Engineer: The target is an ABM domain-containing protein from the Bacteroidota/Chlorobiota group.

Target sequence: MRKFLFEITYSINPKMRDEYLGVINQMKEIINAREGIQYSVFESDKSKNNFTEIFLCDSEEVYDKLEEEEHERLNPLNERIVMEFAIQKKTFYTTKHEV

Starting nanobody, numbered sequentially along the chain: QVQLVESGGGLVQAGGSLRLSCAASGNIRRILEMGWYRQTPGSQRELVATITYGSSDSAGNTNYVDSVKGRFTISGDNAKNTVYLQMSSLKPEDTAVYYCNLFALIRKFGPAQEYWGQGTQVTVSS

Predicted structure:
């Protein structure tokens, strides 16, 4: 199976940066404990408070299982990103497969 | 591959009514907000009405520009991913292209993406 890469880019409310980073640290702990996923979050060098979440999965099936799961700890954390931290409606999603 | 299809526009006499519909198609995980904007030539696109779904079990919170309050009603049908604008007591000043707007989650992770329809003409004759 080819590796699968999913990337999400957005900006956050600068006043909530520390809370956002705290949520991201918890998401890293939860997601990286799973088999076959590496989850990282990077900040843009050119735009402060602009972040890219990166899901590097052993296969698209591994990512699909994460997306389909109702996860008691993970879902509320992601809800905070969606509802509290993101301030721009210009979100960029990309998917890629390994060659 | 999310698409918004507006319908219900047309020509109407002043004092008349129209009902606009906007259906969102594609793999939409969760709608956060739908709305209507309008634009006349030479002007910026203006907010008309929005319906925002911020909490669970919410029927949606509506917001209107002052010029349409009491005349226009926005409503949603989440089962059909559809928003409506009931326009009553129409005035010549309401003549514009009306655009549907959507903020939605397509995937579980990440903030909402914004989508626009191609617009529908509403013309109110005196």
């Amino acid at each position: 199976m080819r590796k699968f890469l999913f990337e999400i880019t957005y900006s956050i409310n600068p006043k909530m940066r520390d809370e956002y980073l705290g949520v991201i640290n918890q998401m890293k702990e939860i997601i990286n404990a799973r088999e076959g996923i590496q989850y990282s979050v990077f900040e843009s060098d050119k735009s402060k408070n602009n972040f890219t979440e990166i899901f590097l999965c052993d296969s698209e099936e591994v990512y699909d299982k994460l997306e389909e799961e109702e996860h008691e700890r993970l879902n509320p954390l992601n809800e905070r990103i969606v509802m509290e931290f993101a301030i721009q409606k210009k979100t960029f999603y990309t998917t890629k497969h390994e060659v | 591959q999310v698409q918004l299809v507006e319908s219900g526009g047309g020509l109407v006499q002043a004092g008349g009514s129209l009902r606009l519909s906007c259906a969102a198609s594609g793999n939409i995980r969760r709608i956060l907000e739908m709305g209507w904007y309008r634009q006349t030539p030479g002007s910026q696109r203006e907010l008309v009405a929005t319906i925002t779904y911020g909490s669970s079990d919410s029927a949606g919170n509506t917001n209107y520009v002052d010029s349409v309050k009491g005349r226009f009603t926005i409503s949603g049908d989440n089962a059909k991913n559809t928003v409506y604008l009931q326009m009553s007591s129409l005035k010549p000043e309401d003549t514009a292209v009306y655009y549907c707007n959507l903020f939605a989650l397509i995937r579980k992770f990440g903030p909402a993406q914004e989508y626009w329809g191609q617009g529908t003409q509403v013309t109110v004759s005196s």

Analyst: All structures and binding effects here are computed predictions, not laboratory measurements.

Engineer: What does P111D in the nanobody's CDR3 do?

Analyst: It is predicted to impair binding. The proline rests against target Y10, A86 and T91, while the aspartate design has no reliable pose. A charge is probably costly on this uncharged patch, and the loop may also miss proline's rigidity.

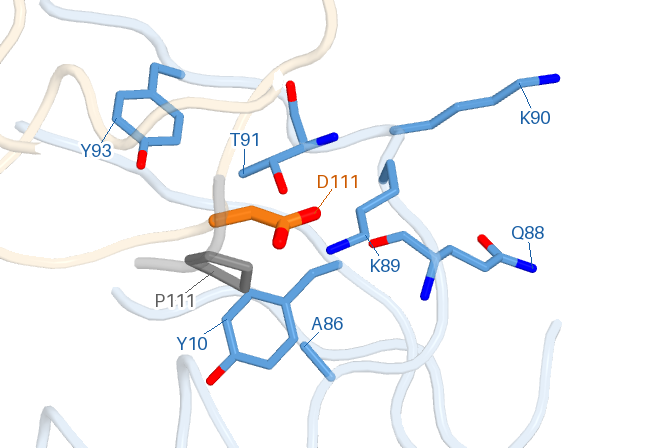
P111D laid onto the earlier pose near target Y10, A86 and T91, with the old side chain gray, the new one orange and target residues blue. Here and below, any dashes link polar atoms that lie close in one sampled model; the text follows the consensus of the predictions, so the two can differ.

Engineer: And S55G+K108N, in CDR2 and CDR3?

Analyst: That scores above the start and becomes the best design so far. G55 grazes target E79. N108 gives up lysine's hydrogen bonds to target L66 and N75 but bonds to the backbone of E67 and E69. The pose shifts, and binder R29 gains a salt bridge to target E70 and a bond to the E69 backbone. Neither substitution can be credited alone.

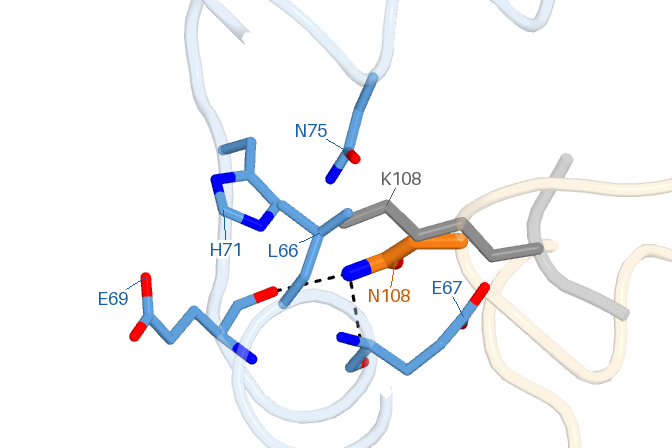
K108N beside target L66, E67, E69 and N75.

Engineer: What about R29S+G55L+S56T, across CDR1 and CDR2?

Analyst: Predicted binding is about the same, so these are not kept. S29 loses arginine's links to target E69 and E70, L55 settles against target E79, and T56, like the serine, finds no lasting partner. A loss and a gain may be cancelling.

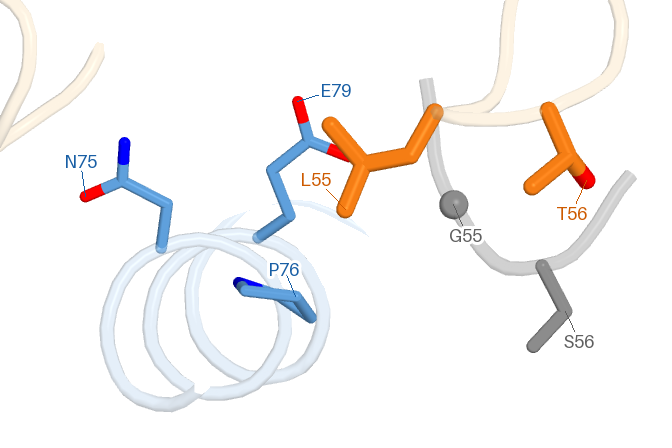
G55L+S56T near target N75, P76 and E79, with the old binder laid onto the new pose.

Engineer: How does F109Q in CDR3 fare?

Analyst: It scores far below the best design so far and yields no dependable pose. The phenylalanine sits in a largely hydrophobic pocket lined by target M27, F55, L66 and L74. A polar amide is probably a poor replacement for a ring there.

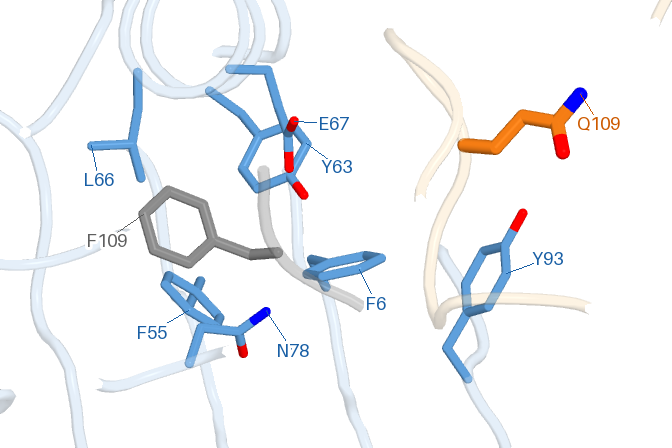
F109Q laid onto the earlier pose among target F55, Y63, L66 and N78.

Engineer: Next is L32F+S56L+P111M, touching every CDR.

Analyst: This design is predicted to bind more weakly. F32 adds target V82 to leucine's contacts with E79 and M83, L56 stays unengaged, and M111 leaves target Y93 while reaching I8, Y10, I81 and V82. Binder F109 loses its packing on target N78. The larger side chains may disturb the overall fit despite touching more.

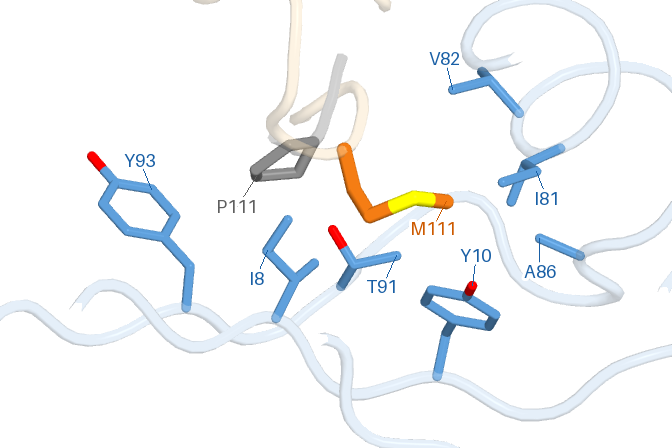
P111M among target I8, Y10, I81, V82 and T91.

Engineer: What happens with A112Y in CDR3?

Analyst: Predicted binding is weaker. Alanine only brushes target V82 and T91, whereas tyrosine lies against V82 and Q88 and bonds to Q88 through its backbone. But binder F109 loses its backbone bond to target E67, suggesting that the new contacts displace the loop.

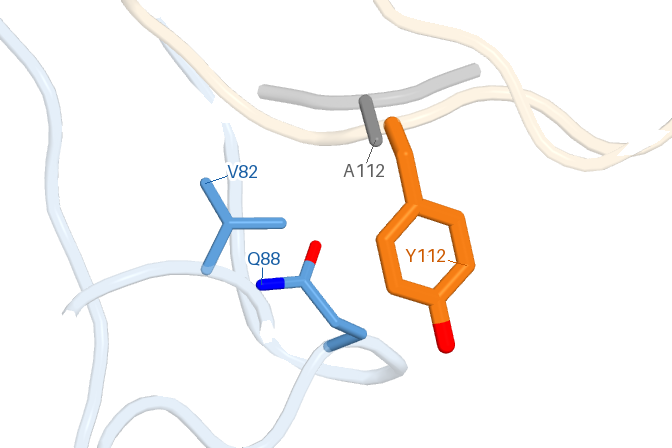
A112Y beside target V82 and Q88.

Engineer: And R30N+E33I+G54E, around CDR1 and CDR2?

Analyst: They are predicted to impair binding. N30 reduces a salt bridge with target E79 to a hydrogen bond. I33 trades a salt bridge with target K89 for contact with M83, and E54 lacks even glycine's light touch. Losing the charge pairs is a plausible cause, though the effects can't be separated.

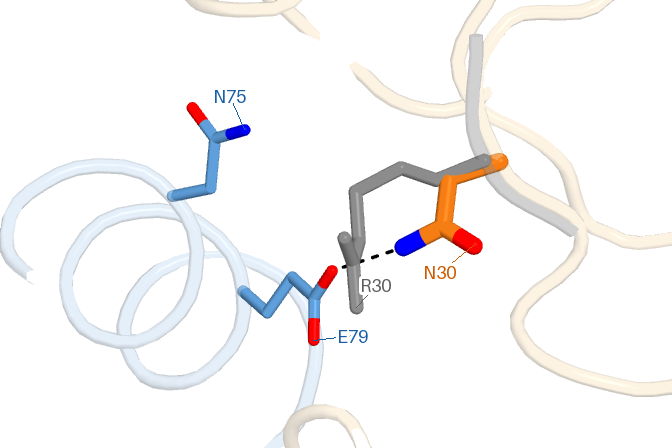
R30N near target N75 and E79.

Engineer: What of R30E+F109S+P111Q, in CDR1 and CDR3?

Analyst: Predicted binding is much weaker, with no trustworthy pose. In the earlier arrangement, E30 would face the like charge of target E79, S109 would leave the pocket mostly empty, and Q111 would replace proline against target T91 and Y93. Any of these could contribute.

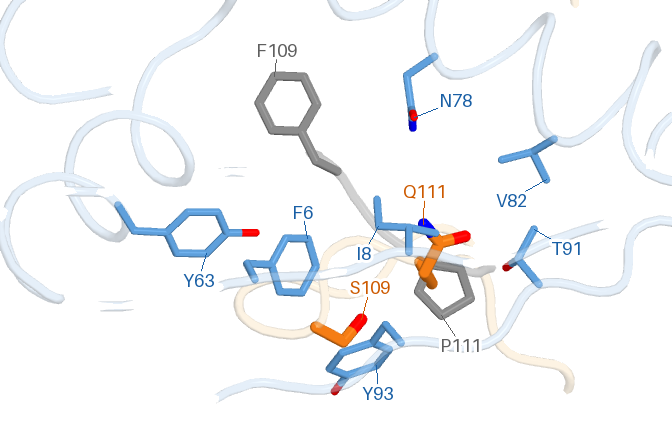
F109S+P111Q laid onto the earlier pose near target F6, Y63, N78, T91 and Y93.

Engineer: How about S56Y in CDR2 with F103I in CDR3?

Analyst: S56Y+F103I scores below the best design so far. Y56 gains contact with target P76, but I103 keeps only K89 from the V82, M83 and K89 patch that phenylalanine covers on the target. The smaller side chain may not span it.

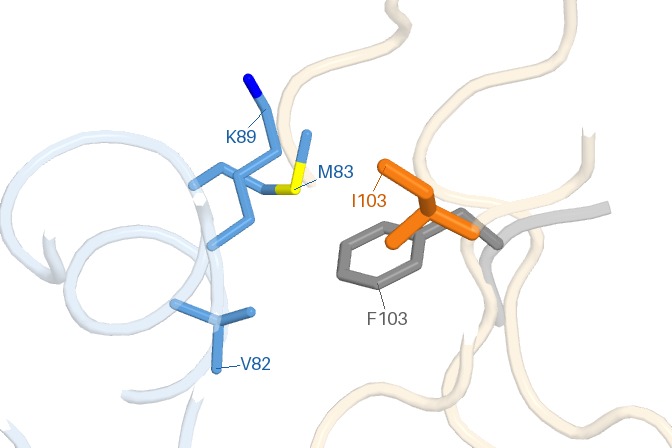
F103I near target V82, M83 and K89.

Engineer: What does R29H+G55F do in CDR1 and CDR2?

Analyst: The pair is predicted to bind more weakly. Binder F55 lies against target N75 and P76, with a backbone bond to E79. H29, shorter than arginine and mostly neutral, only skims target E70, and the lost salt bridge may outweigh the new packing.

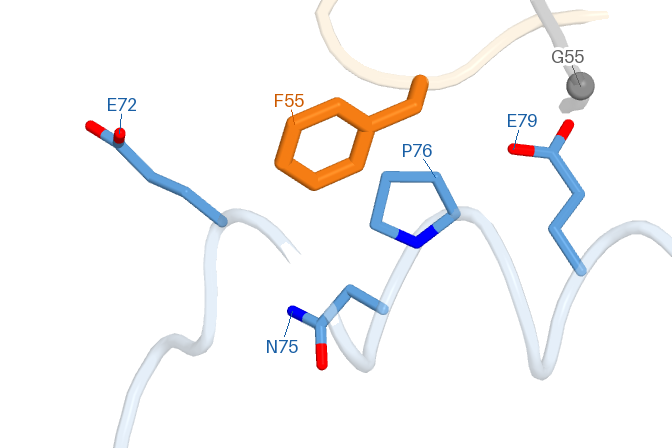
G55F near target N75, P76 and E79, with the old binder laid onto the new pose.

Engineer: And L32Y+G54S, in the same loops?

Analyst: It scores far lower, and no convincing pose emerges. Binder L32 and G54 both lie by target E79 and M83, so enlarging both may crowd that helix, though this is only an inference from the earlier pose.

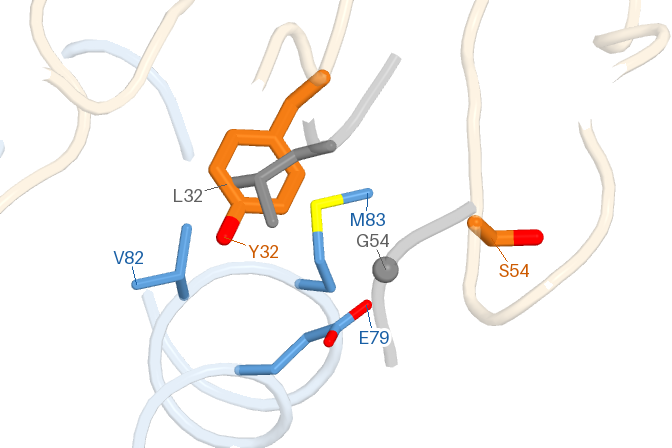
L32Y+G54S near target E79, V82 and M83.

Engineer: What about L32N in CDR1 with R107S in CDR3?

Analyst: L32N+R107S is predicted to impair binding severely, leaving the pose uncertain. Asparagine removes leucine's hydrophobic surface beside target M83, and serine cannot reproduce arginine's salt bridge to target E67. Either loss could matter.

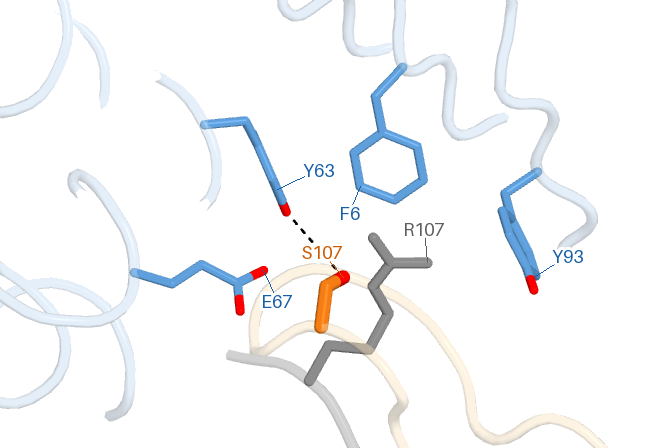
R107S near target F6, Y63, E67 and Y93.

Engineer: How does R29V do alone in CDR1?

Analyst: Predicted binding is far weaker, with no settled pose. Valine cannot make arginine's bonds to target E69 and E70. Yet the design containing S29 loses them too and holds level, so these contacts don't fully explain the drop.

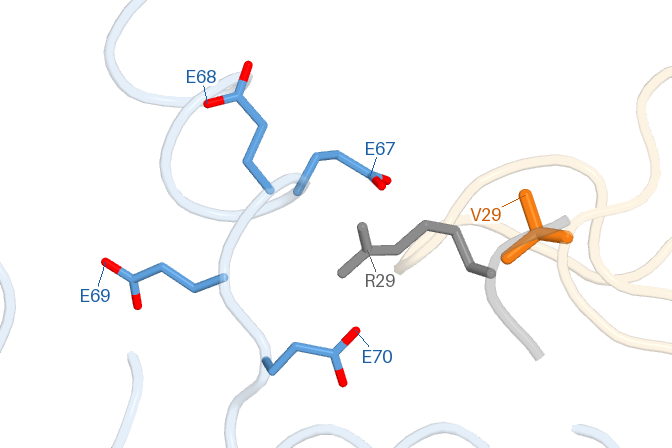
R29V beside target E67, E68, E69 and E70.

Engineer: And A112S in CDR3?

Analyst: It scores below the best design so far. Serine adds a hydrogen bond to the target K89 backbone, but binder L32 comes off target E79, and binder F103 off target M83. As with tyrosine, a new contact here seems to come at a cost elsewhere.

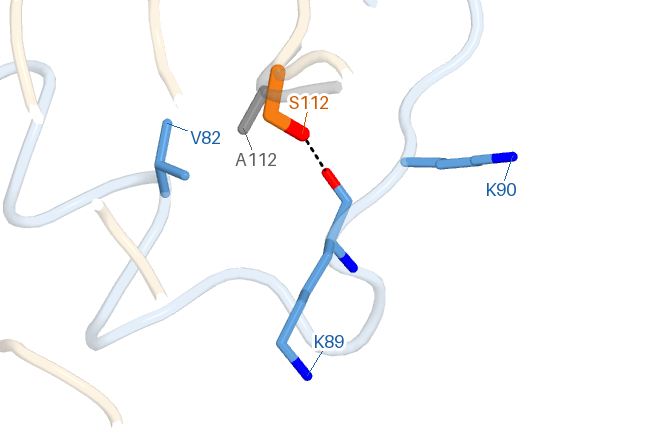
A112S near target V82, K89 and K90.

Engineer: What does G55L do by itself in CDR2?

Analyst: It is predicted to improve binding and is carried forward. Where glycine just grazes target E79, leucine lies along E79, R80, M83 and E84, probably burying more of the helix surface. That gain supports the idea of offsetting effects in R29S+G55L+S56T.

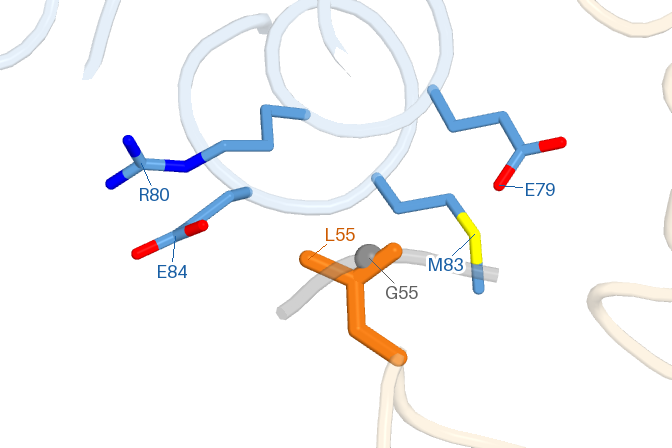
G55L against target E79, R80, M83 and E84.

Engineer: Then what about R30Y+L55G+I106R, with a substitution in each CDR?

Analyst: This is predicted to bind much more tightly and becomes the best design so far. The pose shifts. Y30 gives up arginine's salt bridge to target E79 and lies across E79, V82 and M83. G55 exchanges leucine's packing for backbone-to-backbone hydrogen bonds with target M83 and Q88, perhaps because glycine allows a close approach. Position 106 has no stable contact before or after. Binder R107 also gains a salt bridge to target D64. The credit belongs to the set.

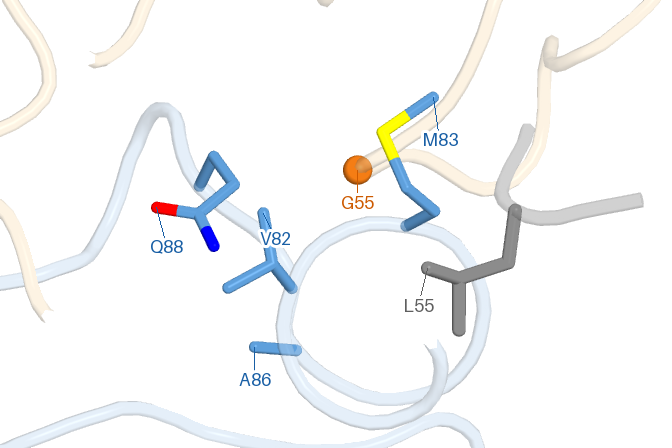
L55G near target V82, M83, A86 and Q88, with the old binder laid onto the new pose.

Engineer: How does Y30K+R107K fare, in CDR1 and CDR3?

Analyst: It scores far below that design. K30 forms a salt bridge with target E79 but leaves V82 and M83, while K107 still touches target E67 but loses the D64 salt bridge. The pose moves, and binder G55 loses its bonds to target M83 and Q88. Positive charge alone seems insufficient at these positions.

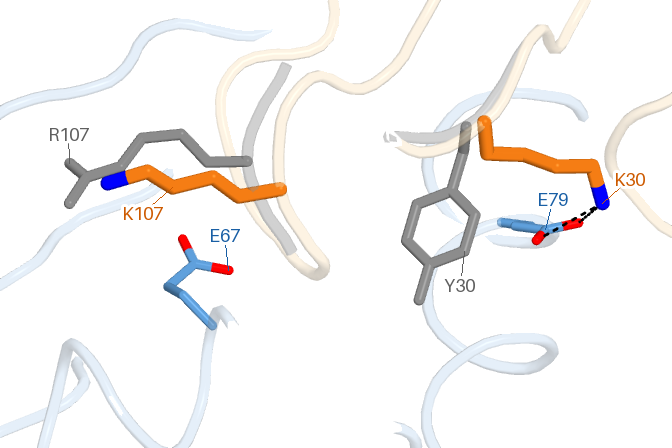
Y30K+R107K near target E67 and E79, with the old binder laid onto the new pose.

Engineer: And L32I+F103M+F109I, in the same loops?

Analyst: Predicted binding is much weaker. I32 moves from target Q88 to V82 and M83, and M103 loses target K89. I109 stays in the pocket but loses target Y63 and the backbone bond to E67. The pose shifts, again breaking binder G55's bonds to M83 and Q88. Shape may matter as much as hydrophobicity.

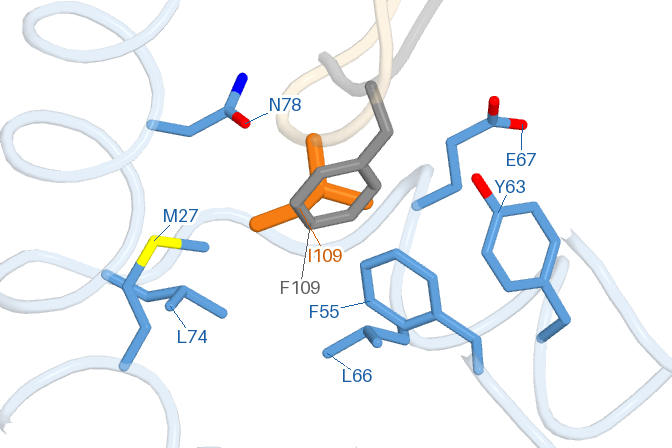
F109I among target F55, Y63, L66, L74 and N78.

Engineer: What about F109Y+G110F in CDR3?

Analyst: Together they are predicted to impair binding greatly. Y109 keeps most pocket contacts but loses target Y63. F110 presses against target F6 and Y93, which glycine only brushes, and binder A112 loses its backbone bond to Y93. A buried hydroxyl or the added bulk could be responsible.

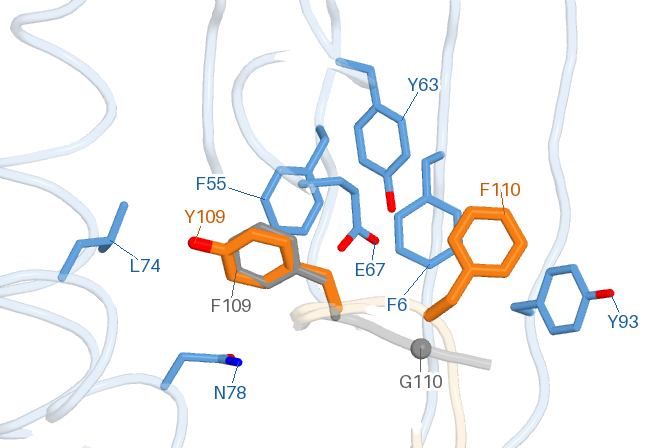
F109Y+G110F among target F6, F55, Y63, E67 and Y93.

Engineer: Which design comes out on top?

Analyst: The one carrying R30Y+S55G+I106R+K108N relative to the start. It scores far above the starting nanobody, and its predicted interface is confident.

Final sequence: QVQLVESGGGLVQAGGSLRLSCAASGNIRYILEMGWYRQTPGSQRELVATITYGGSDSAGNTNYVDSVKGRFTISGDNAKNTVYLQMSSLKPEDTAVYYCNLFALRRNFGPAQEYWGQGTQVTVSS

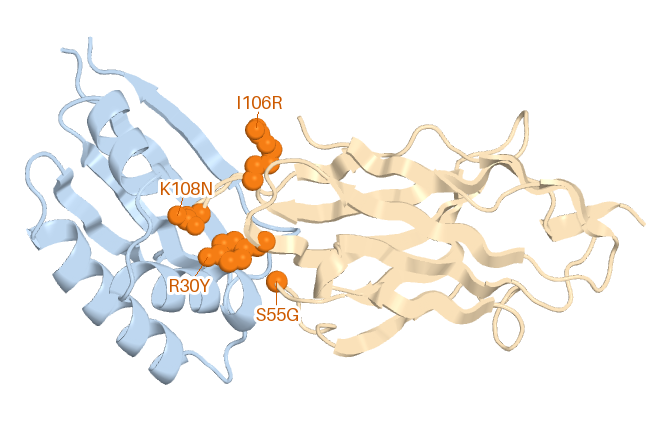
The final complex, with the target pale blue, the binder pale orange and side chains that differ from the start as orange spheres.

Engineer: So what does this target want from a binder?

Analyst: The predictions favor a CDR3 anchored by F109 in the pocket of target F55, Y63, L66 and N78. Around it, they favor N108 bonding to target E67 and N78, a small G110, and P111 and A112 against target Y93. The favored charge pairs are binder R29 with target E70, binder R107 with target D64, and binder E33 with target K89.

Along the target's E79 to M83 helix, they favor an aromatic Y30 and a hydrophobic L105, with binder L32 and F103 beside target Q88. Binder position 55 depends on context: leucine helps in one pose, while glycine makes backbone bonds in the final one.

They argue against polar replacements for binder F109, aspartate at 111, valine at 29, and tyrosine or serine at 112. Added bulk at 32, 110 or 111 also scores lower, though only in combinations. A new contact is a poor bargain when it unsettles those already in place.